# Side-chain changes at the interface of a minibinder with HigA

The starting design is an 83-residue minibinder modelled against the bacterial protein HigA. All structures and binding outcomes described here come from computation, not measurement.

Target sequence: MDIFFKTKKLQKICSTKRAAVKELGPKGGKKLMQRLSELSAAITLSDISYLPPPRLHELSGNRKGQFSVDLDHPYRLLFIPANESIPMRDDGGMNKEKIDQIEISEIEDTH

Starting binder sequence: RYRLNIALMFFDLMEEYIVDPGGAGDQLRRLARGRIRQRPLVGATAQRFLDIADAEPDPERRRRALERLRREFERELERERRR

The predicted pose of the binder on its target:
């Protein structure tokens, strides 16, 4: 998929293993680079497993429309679809089979 | 828009593959066969990676060839940064 970042800071953290490790430590940085490579290699969001290790899921409530994948505990990577037109199903849910662009919004510490 | 630097990500995966081929092998091959092939520098490097990884049976010759490829790619990435 095409991957974008909400901020230049996020882009810099995610661009090299050195920068990712500086932000999250050795284990957290390694996991971030692994997730980004999986997201980049995926054709659409439907290629990402809802099962561990990535455990892809849509957030609920006031965060509806955001997606999460796990990093090294307690961190997770939050992102939204970045397609020009957000693909929807007839039931009003997002069509992950047609999401091929995402924007990383946050590296969240879930503590 | 701030875009992911796929060239730097491919470089990092190559470094991991050289140290531990079992750890990063599938991800690196998946990237090398994907959309990154459309980029001139990264695409050429990805093809050379596949040629070495799939065709060179001797682990030590394969490692040395991949280390040389990594150094060449690093130099080309530095040239792109100076533009």
């Amino acid at each position: 998929m095409d991957i974008f970042f909400k901020t230049k800071k996020l882009q810099k953290i995610c661009s090299t293993k050195r920068a990712a490790v500086k932000e999250l430590g050795p284990k957290g940085g390694k996991k971030l680079m692994q997730r980004l490579s999986e997201l980049s290699a995926a054709i659409t969001l439907s290629d990402i497993s809802y099962l561990p290790p990535p455990r892809l899921h849509e957030l609920s409530g006031n965060r509806k429309g955001q997606f999460s994948v796990d990093l090294d505990h307690p961190y997770r990577l939050l992102f939204i679809p970045a397609n020009e037109s957000i693909p929807m199903r007839d039931d009003g849910g997002m069509n992950k089979e047609k999401i091929d662009q995402i924007e990383i919004s946050e590296i969240e510490d879930t503590h | 828009r701030y875009r992911l630097n796929i060239a730097l990500m491919f470089f990092d995966l190559m470094e991991e593959y050289i140290v531990d081929p079992g750890g990063a092998g599938d991800q690196l091959r998946r990237l090398a066969r994907g959309r990154i092939r459309q980029r001139p520098l990264v695409g050429a490097t990805a093809q050379r990676f596949l040629d070495i990884a799939d065709a060179e049976p001797d682990p030590e010759r394969r490692r040395r060839a991949l280390e040389r490829l990594r150094r060449e790619f690093e130099r080309e990435l530095e040239r792109e940064r100076r533009r």

The binder's N-terminal loop runs along a target strand, with binder Y2 and L4 forming backbone hydrogen bonds to target F5 and I3. In helix 1, binder M9 rests against target L36, S37 and S40, while binder L8, D12 and E16 cover target S15 to K17. Helix 2 brings binder Q27, R30 and L31 to the target helix bearing Q34, S37 and A41. Binder R3 and R35 form salt bridges with target D2.

Each candidate changes the binder and is compared with the baseline, the best design up to that point.

## The N-terminal loop and neighbouring helices

Y2Q/Q27S/L31R is a much poorer predicted binder. In the baseline, binder Y2 spans target F5 to K8 and Q11, binder Q27 hydrogen-bonds to target S37, and binder L31 touches target A41. The candidate cannot be placed reliably on the target, so its contacts are unknown and no single change can be blamed.

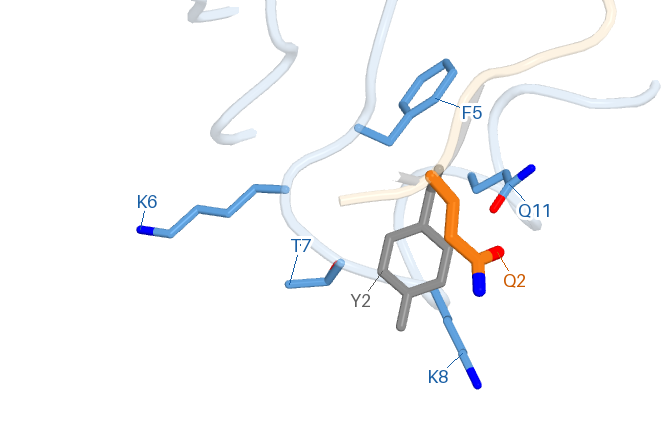
Y2Q beside target F5, K6, T7, K8 and Q11, with the old side chain gray, the new one orange and target residues blue. Each close-up shows one of several predicted models, with close polar atoms joined by dashes; the text counts only contacts that most of the models share.

Y2I/L8E/D12S comes out ahead in the prediction and becomes the baseline. Binder I2 keeps the tyrosine's backbone bond and its contacts except target K6. Binder E8 and S12 both still touch target T16, and S12 retains the hydrogen bond to the target K17 backbone. Elsewhere, binder M9 gains a backbone bond with target S15, and binder R30 a hydrogen bond to target S37. The helices may sit more favourably, though the changes cannot be separated.

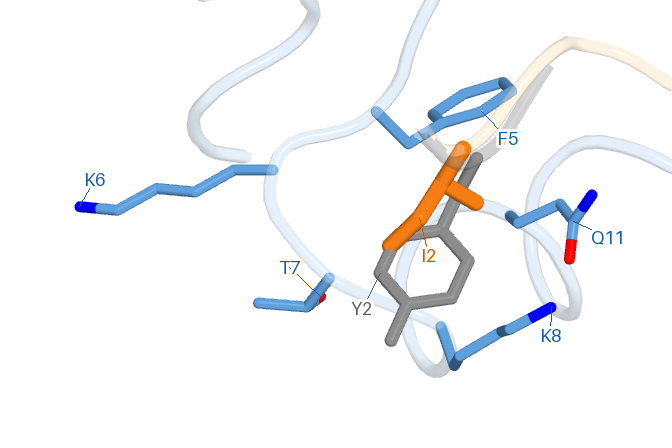
Y2I with target F5, K6, T7, K8 and Q11.

With I2S alone, computed binding goes down. Serine preserves the backbone bond to target F5 but lies only against target Q11, giving up the packing with F5, T7 and K8. Binder R30 also loses target S37. Backbone pairing apparently benefits from a larger, nonpolar side chain covering this patch.

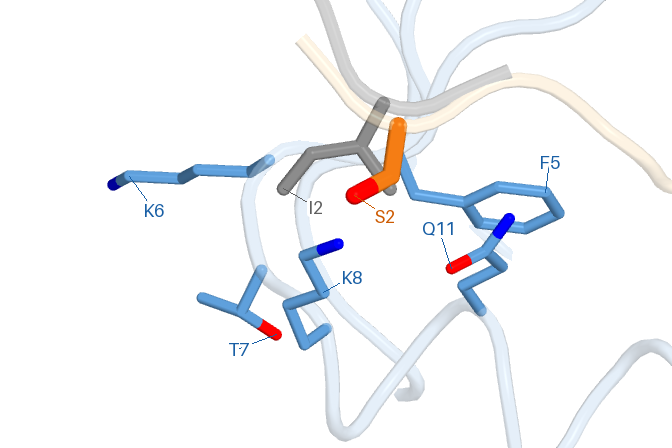
I2S with target F5, K6, T7, K8 and Q11.

## The target helix around S37 and the adjacent strand

N5G/I6Q/R30H/L31I is expected to be a weaker binder. Binder H30 loses the arginine's contacts with target S37, E38 and A41, and binder I31 touches target A41 instead of S37. Binder Q6 adds hydrogen bonds to target M1 and S40, while binder G5 makes no lasting contact. The whole pose moves, which obscures the part each change plays.

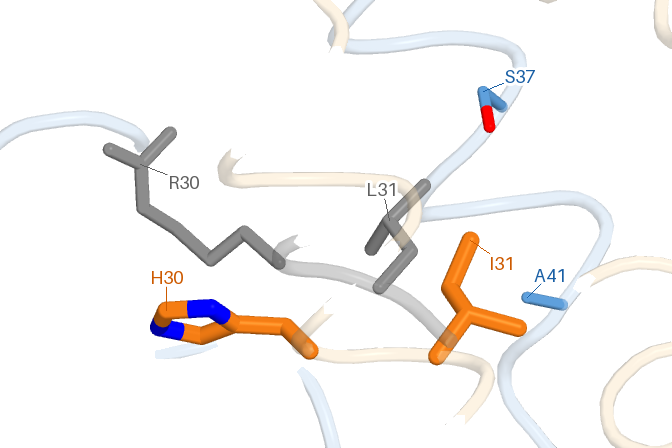
R30H and L31I near target S37 and A41, with the old binder overlaid on the new pose.

I2F/L4F/L31A/R35Q comes out behind in the prediction. The phenylalanines reach further, binder F2 to target K6 and binder F4 to target L36 and S40, and binder Q35 hydrogen-bonds to that same serine. However, binder A31 only grazes target S37, and binder M9 loses target S15 and L36. The added aromatic surface may not repay a looser fit of the helices.

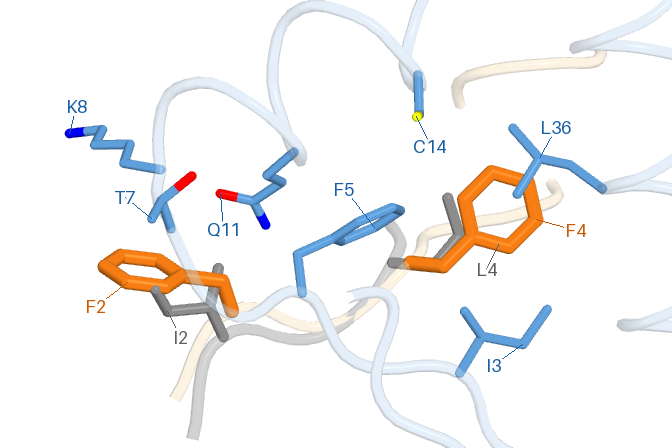
I2F and L4F among target I3, F5, T7, K8, Q11, C14 and L36.

L4F/M9A/R30E/R48E is predicted to be harmful. Binder F4 again reaches target L36, but binder A9 keeps only a faint contact with target M33, where methionine also engaged S15, L36 and S37. Binder E30 disengages, possibly repelled by target E38. Binder position 48 stays out of contact. The lost methionine packing is a plausible contributor.

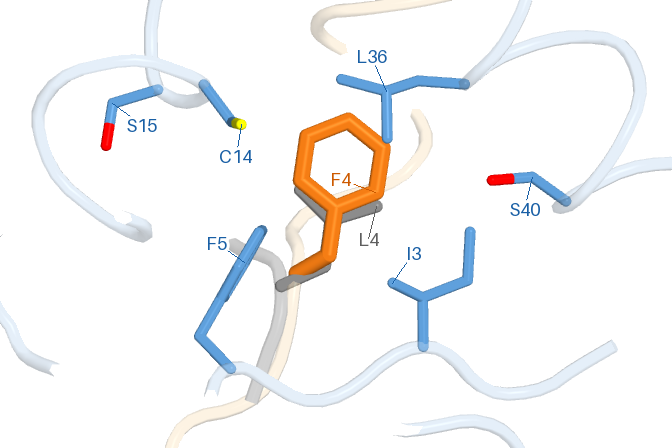
L4F with target I3, F5, C14, S15, L36 and S40.

L13F/R30L/L31A is a poorer predicted binder. Binder F13 extends from target M33 to S37, while binder L30 keeps target E38 and A41 but cannot make the arginine's hydrogen bond to S37. Binder A31 scarcely reaches that serine, and binder M9 loses target L36 and S37, perhaps crowded by the new ring.

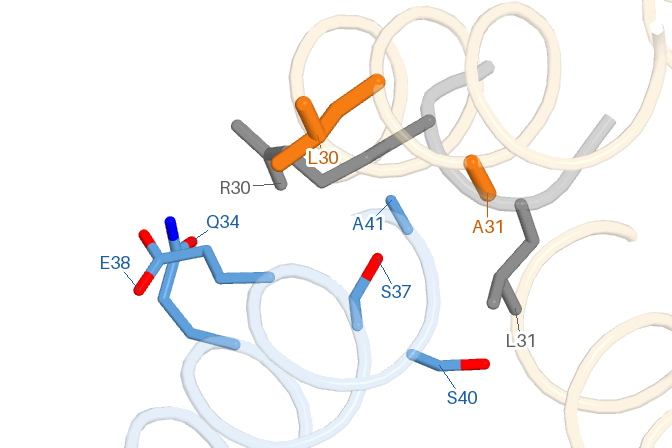
R30L and L31A facing target Q34, S37, E38, S40 and A41.

For R3L/M9Y/E16Y/Q27E, computed binding goes down sharply. Binder Y9 still meets target M33, L36 and S37 and adds hydrogen bonds there, but the backbone bond to target S15 disappears. Binder E27 bonds to the target Q34 backbone. Binder L3 and Y16, both uncharged, give up the salt bridges to target D2 and K17, which may account for part of the drop.

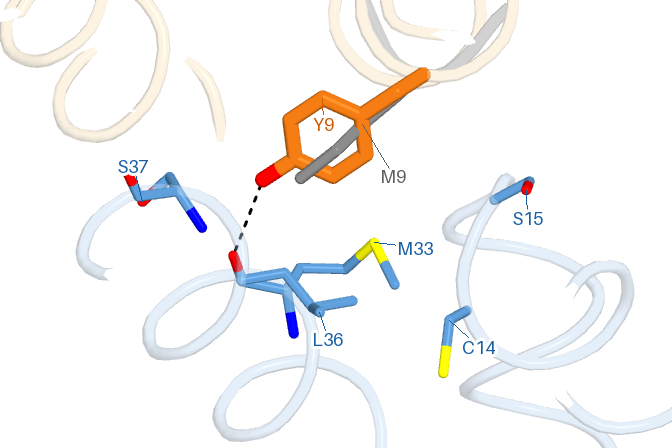
M9Y with target C14, S15, M33, L36 and S37.

R30A/Q38D/R39A/R68E is expected to be a stronger binder, and all four changes are carried forward. Binder A30 still touches target S37 and E38 without the arginine's hydrogen bond, and binder Q27 gains hydrogen bonds to target Q34. Binder D38 lies near the like-charged target D2, ordinarily a cost, while binder positions 39 and 68 make no stable contact. A small residue may let helix 2 settle differently, but R30A is not tested alone.

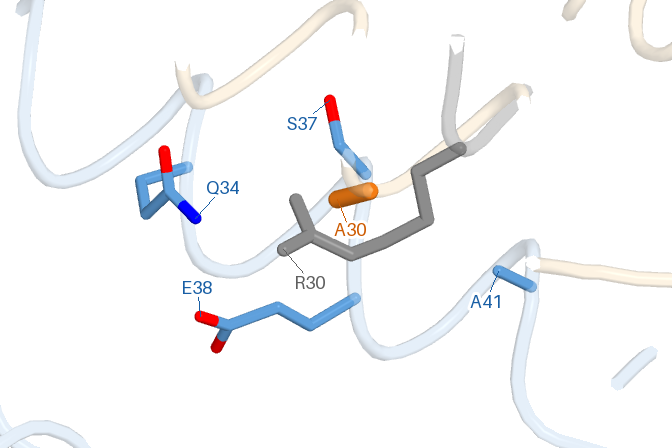
R30A facing target Q34, S37, E38 and A41.

## The helix contacts and the loop beside target D2

M9V/S12L/R37K comes out far behind in the prediction. Binder K37 preserves the salt bridge to target D2. The shorter binder V9 keeps target M33 but loses L36 and the backbone bond to S15, and binder L12 has no hydroxyl to bond with the target K17 backbone. Binder E8 and L13 also lose contacts, suggesting that helix 1 is poorly seated.

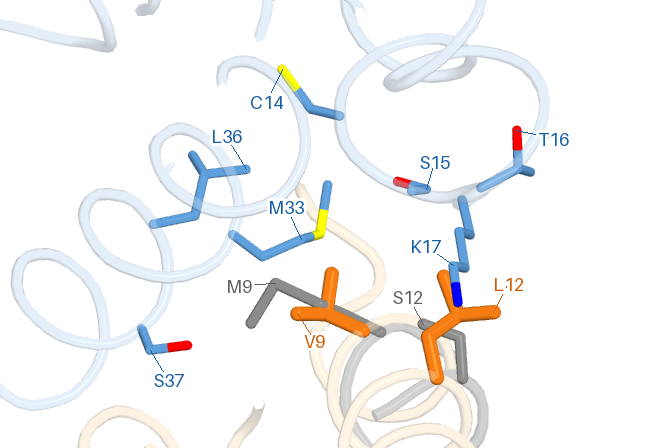
M9V and S12L with target C14, S15, T16, K17, M33, L36 and S37.

I6M/D26E/R37P is a much poorer predicted binder. Binder M6 makes fuller contact with target S40 than isoleucine does, and binder position 26 remains marginal to target Q34. Proline removes the salt bridge from binder R37 to target D2 and may restrict the loop. Binder M9 also slips off target L36.

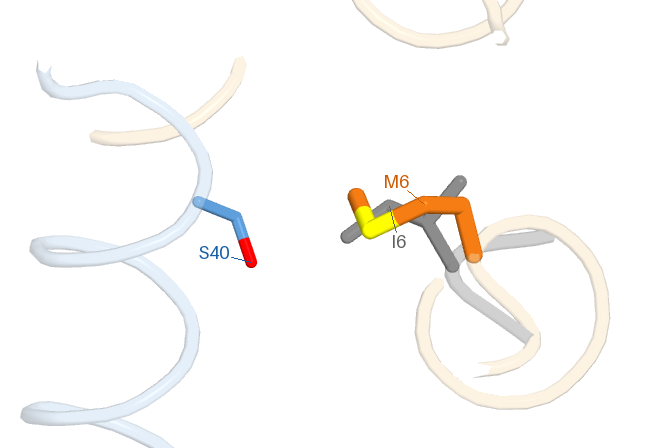
I6M beside target S40.

L31I alone is predicted to be very harmful. Binder L31 rests against target S37, whereas isoleucine holds no lasting contact here. The two residues are equal in size, so shape probably matters: isoleucine branches closer to the backbone and fits a helix less readily. The lost contact hardly explains so large an effect by itself.

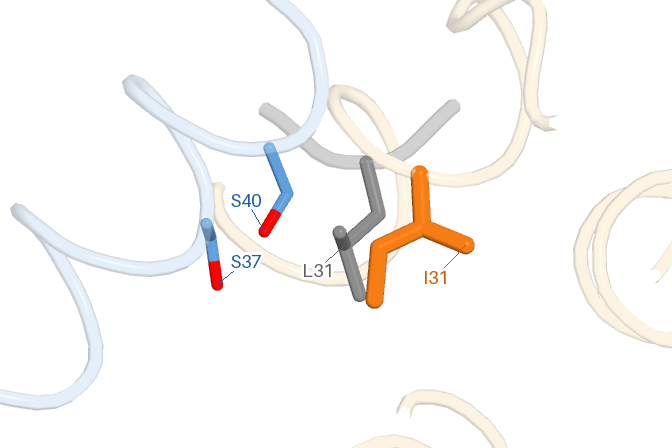
L31I near target S37 and S40.

With R37N, computed binding falls steeply. The short, neutral asparagine loses the salt bridge to target D2, and binder A30 leaves target S37, although binder M9 and Q27 gain contacts there. This isolated change suggests that a long, positive side chain matters at binder position 37, consistent with the earlier candidate containing R37P.

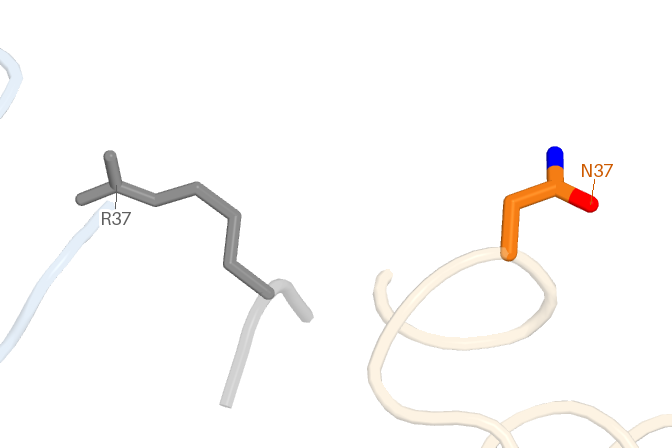
R37N with the old binder overlaid on the new pose and no target residue near enough to draw.

## The N-terminal loop, helix 1 and the periphery

I2L/E8R/M9S/L31G is expected to be a far weaker binder. The prediction yields no dependable arrangement, so only the old contacts are known: binder I2 around target F5, binder E8 at target T16, binder M9 at target M33 and L36, and binder L31 at target S37. Serine and glycine remove much of the nonpolar surface at the last two sites, a possible cause.

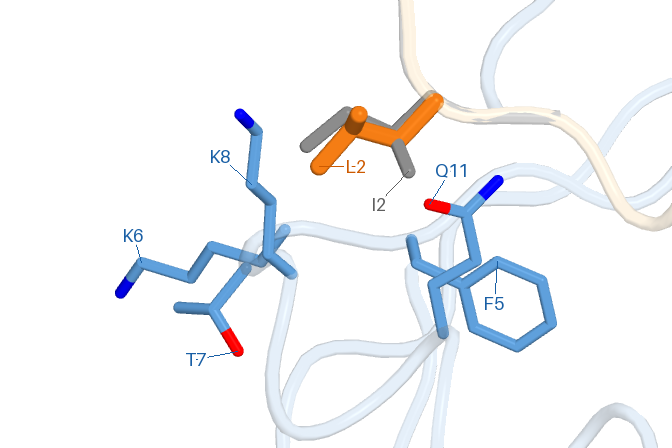
I2L with target F5, K6, T7, K8 and Q11.

R3E/M9G/E16Y comes out far behind in the prediction, also without a trustworthy placement. R3E reverses the charge that pairs with target D2, M9G removes the side chain covering target M33 and L36, and E16Y removes a negative charge beside target K17. Any of these could contribute.

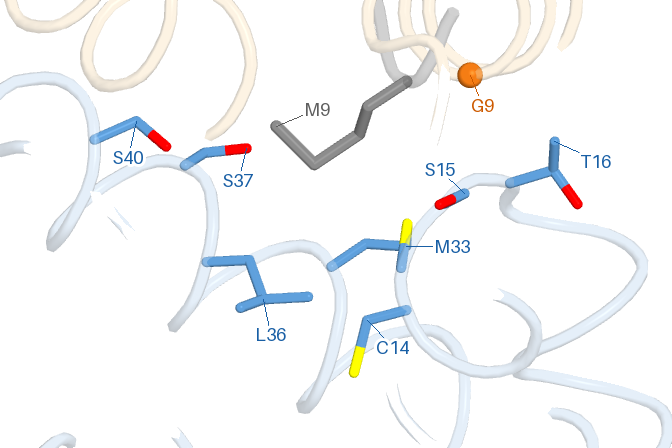
M9G overlaid on the earlier design's pose, with target C14, S15, T16, M33, L36, S37 and S40.

R70K is predicted to be helpful and is kept. This binder position lies in helix 4, where neither arginine nor lysine is in stable contact with the target, and the charge is unchanged. The contacts do not explain the gain.

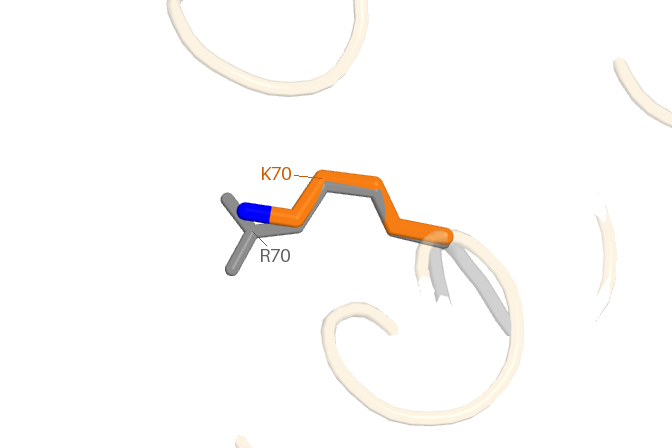
R70K, with no target residue near enough to draw.

## The whole interface

The best design carries Y2I/L8E/D12S/R30A/Q38D/R39A/R68E/R70K. It is a far better predicted binder than the start, and its interface is modelled with confidence.

Final binder sequence: RIRLNIAEMFFSLMEEYIVDPGGAGDQLRALARGRIRDAPLVGATAQRFLDIADAEPDPERRRRALEELKREFERELERERRR

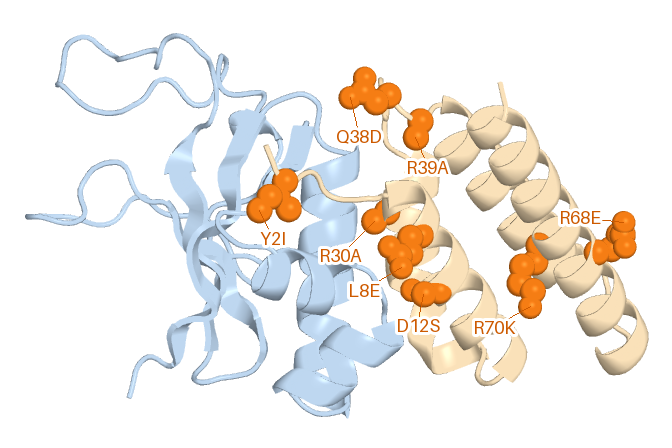
The final complex, with the target pale blue, the binder pale orange and side chains that differ from the start as orange spheres.

Along the target strand, the predictions favor backbone pairing from binder positions 2 and 4, with nonpolar side chains covering target F5 and I3. Isoleucine is preferred to serine at position 2, and candidates with phenylalanine at either position bring no net gain. Between them, binder R3 supplies a positive charge for target D2.

In helix 1, they favor the long, flexible binder M9 against target M33 and L36, and a small hydrogen-bonding residue such as binder S12 at the target K17 backbone. Every candidate replacing M9 fares worse, though always with other changes present. In helix 2, they favor binder L31 against target S37 and the polar binder Q27 at target Q34, while alanine suffices at binder position 30. In the following loop, they favor binder R37, which pairs with target D2 and D100 in the final model.

The changes most clearly disfavored are those tested alone: shrinking binder I2 to serine, swapping L31 for isoleucine, and replacing R37 with neutral asparagine. The combined changes further argue against giving up M9 or the salt bridges in exchange for extra bulk elsewhere.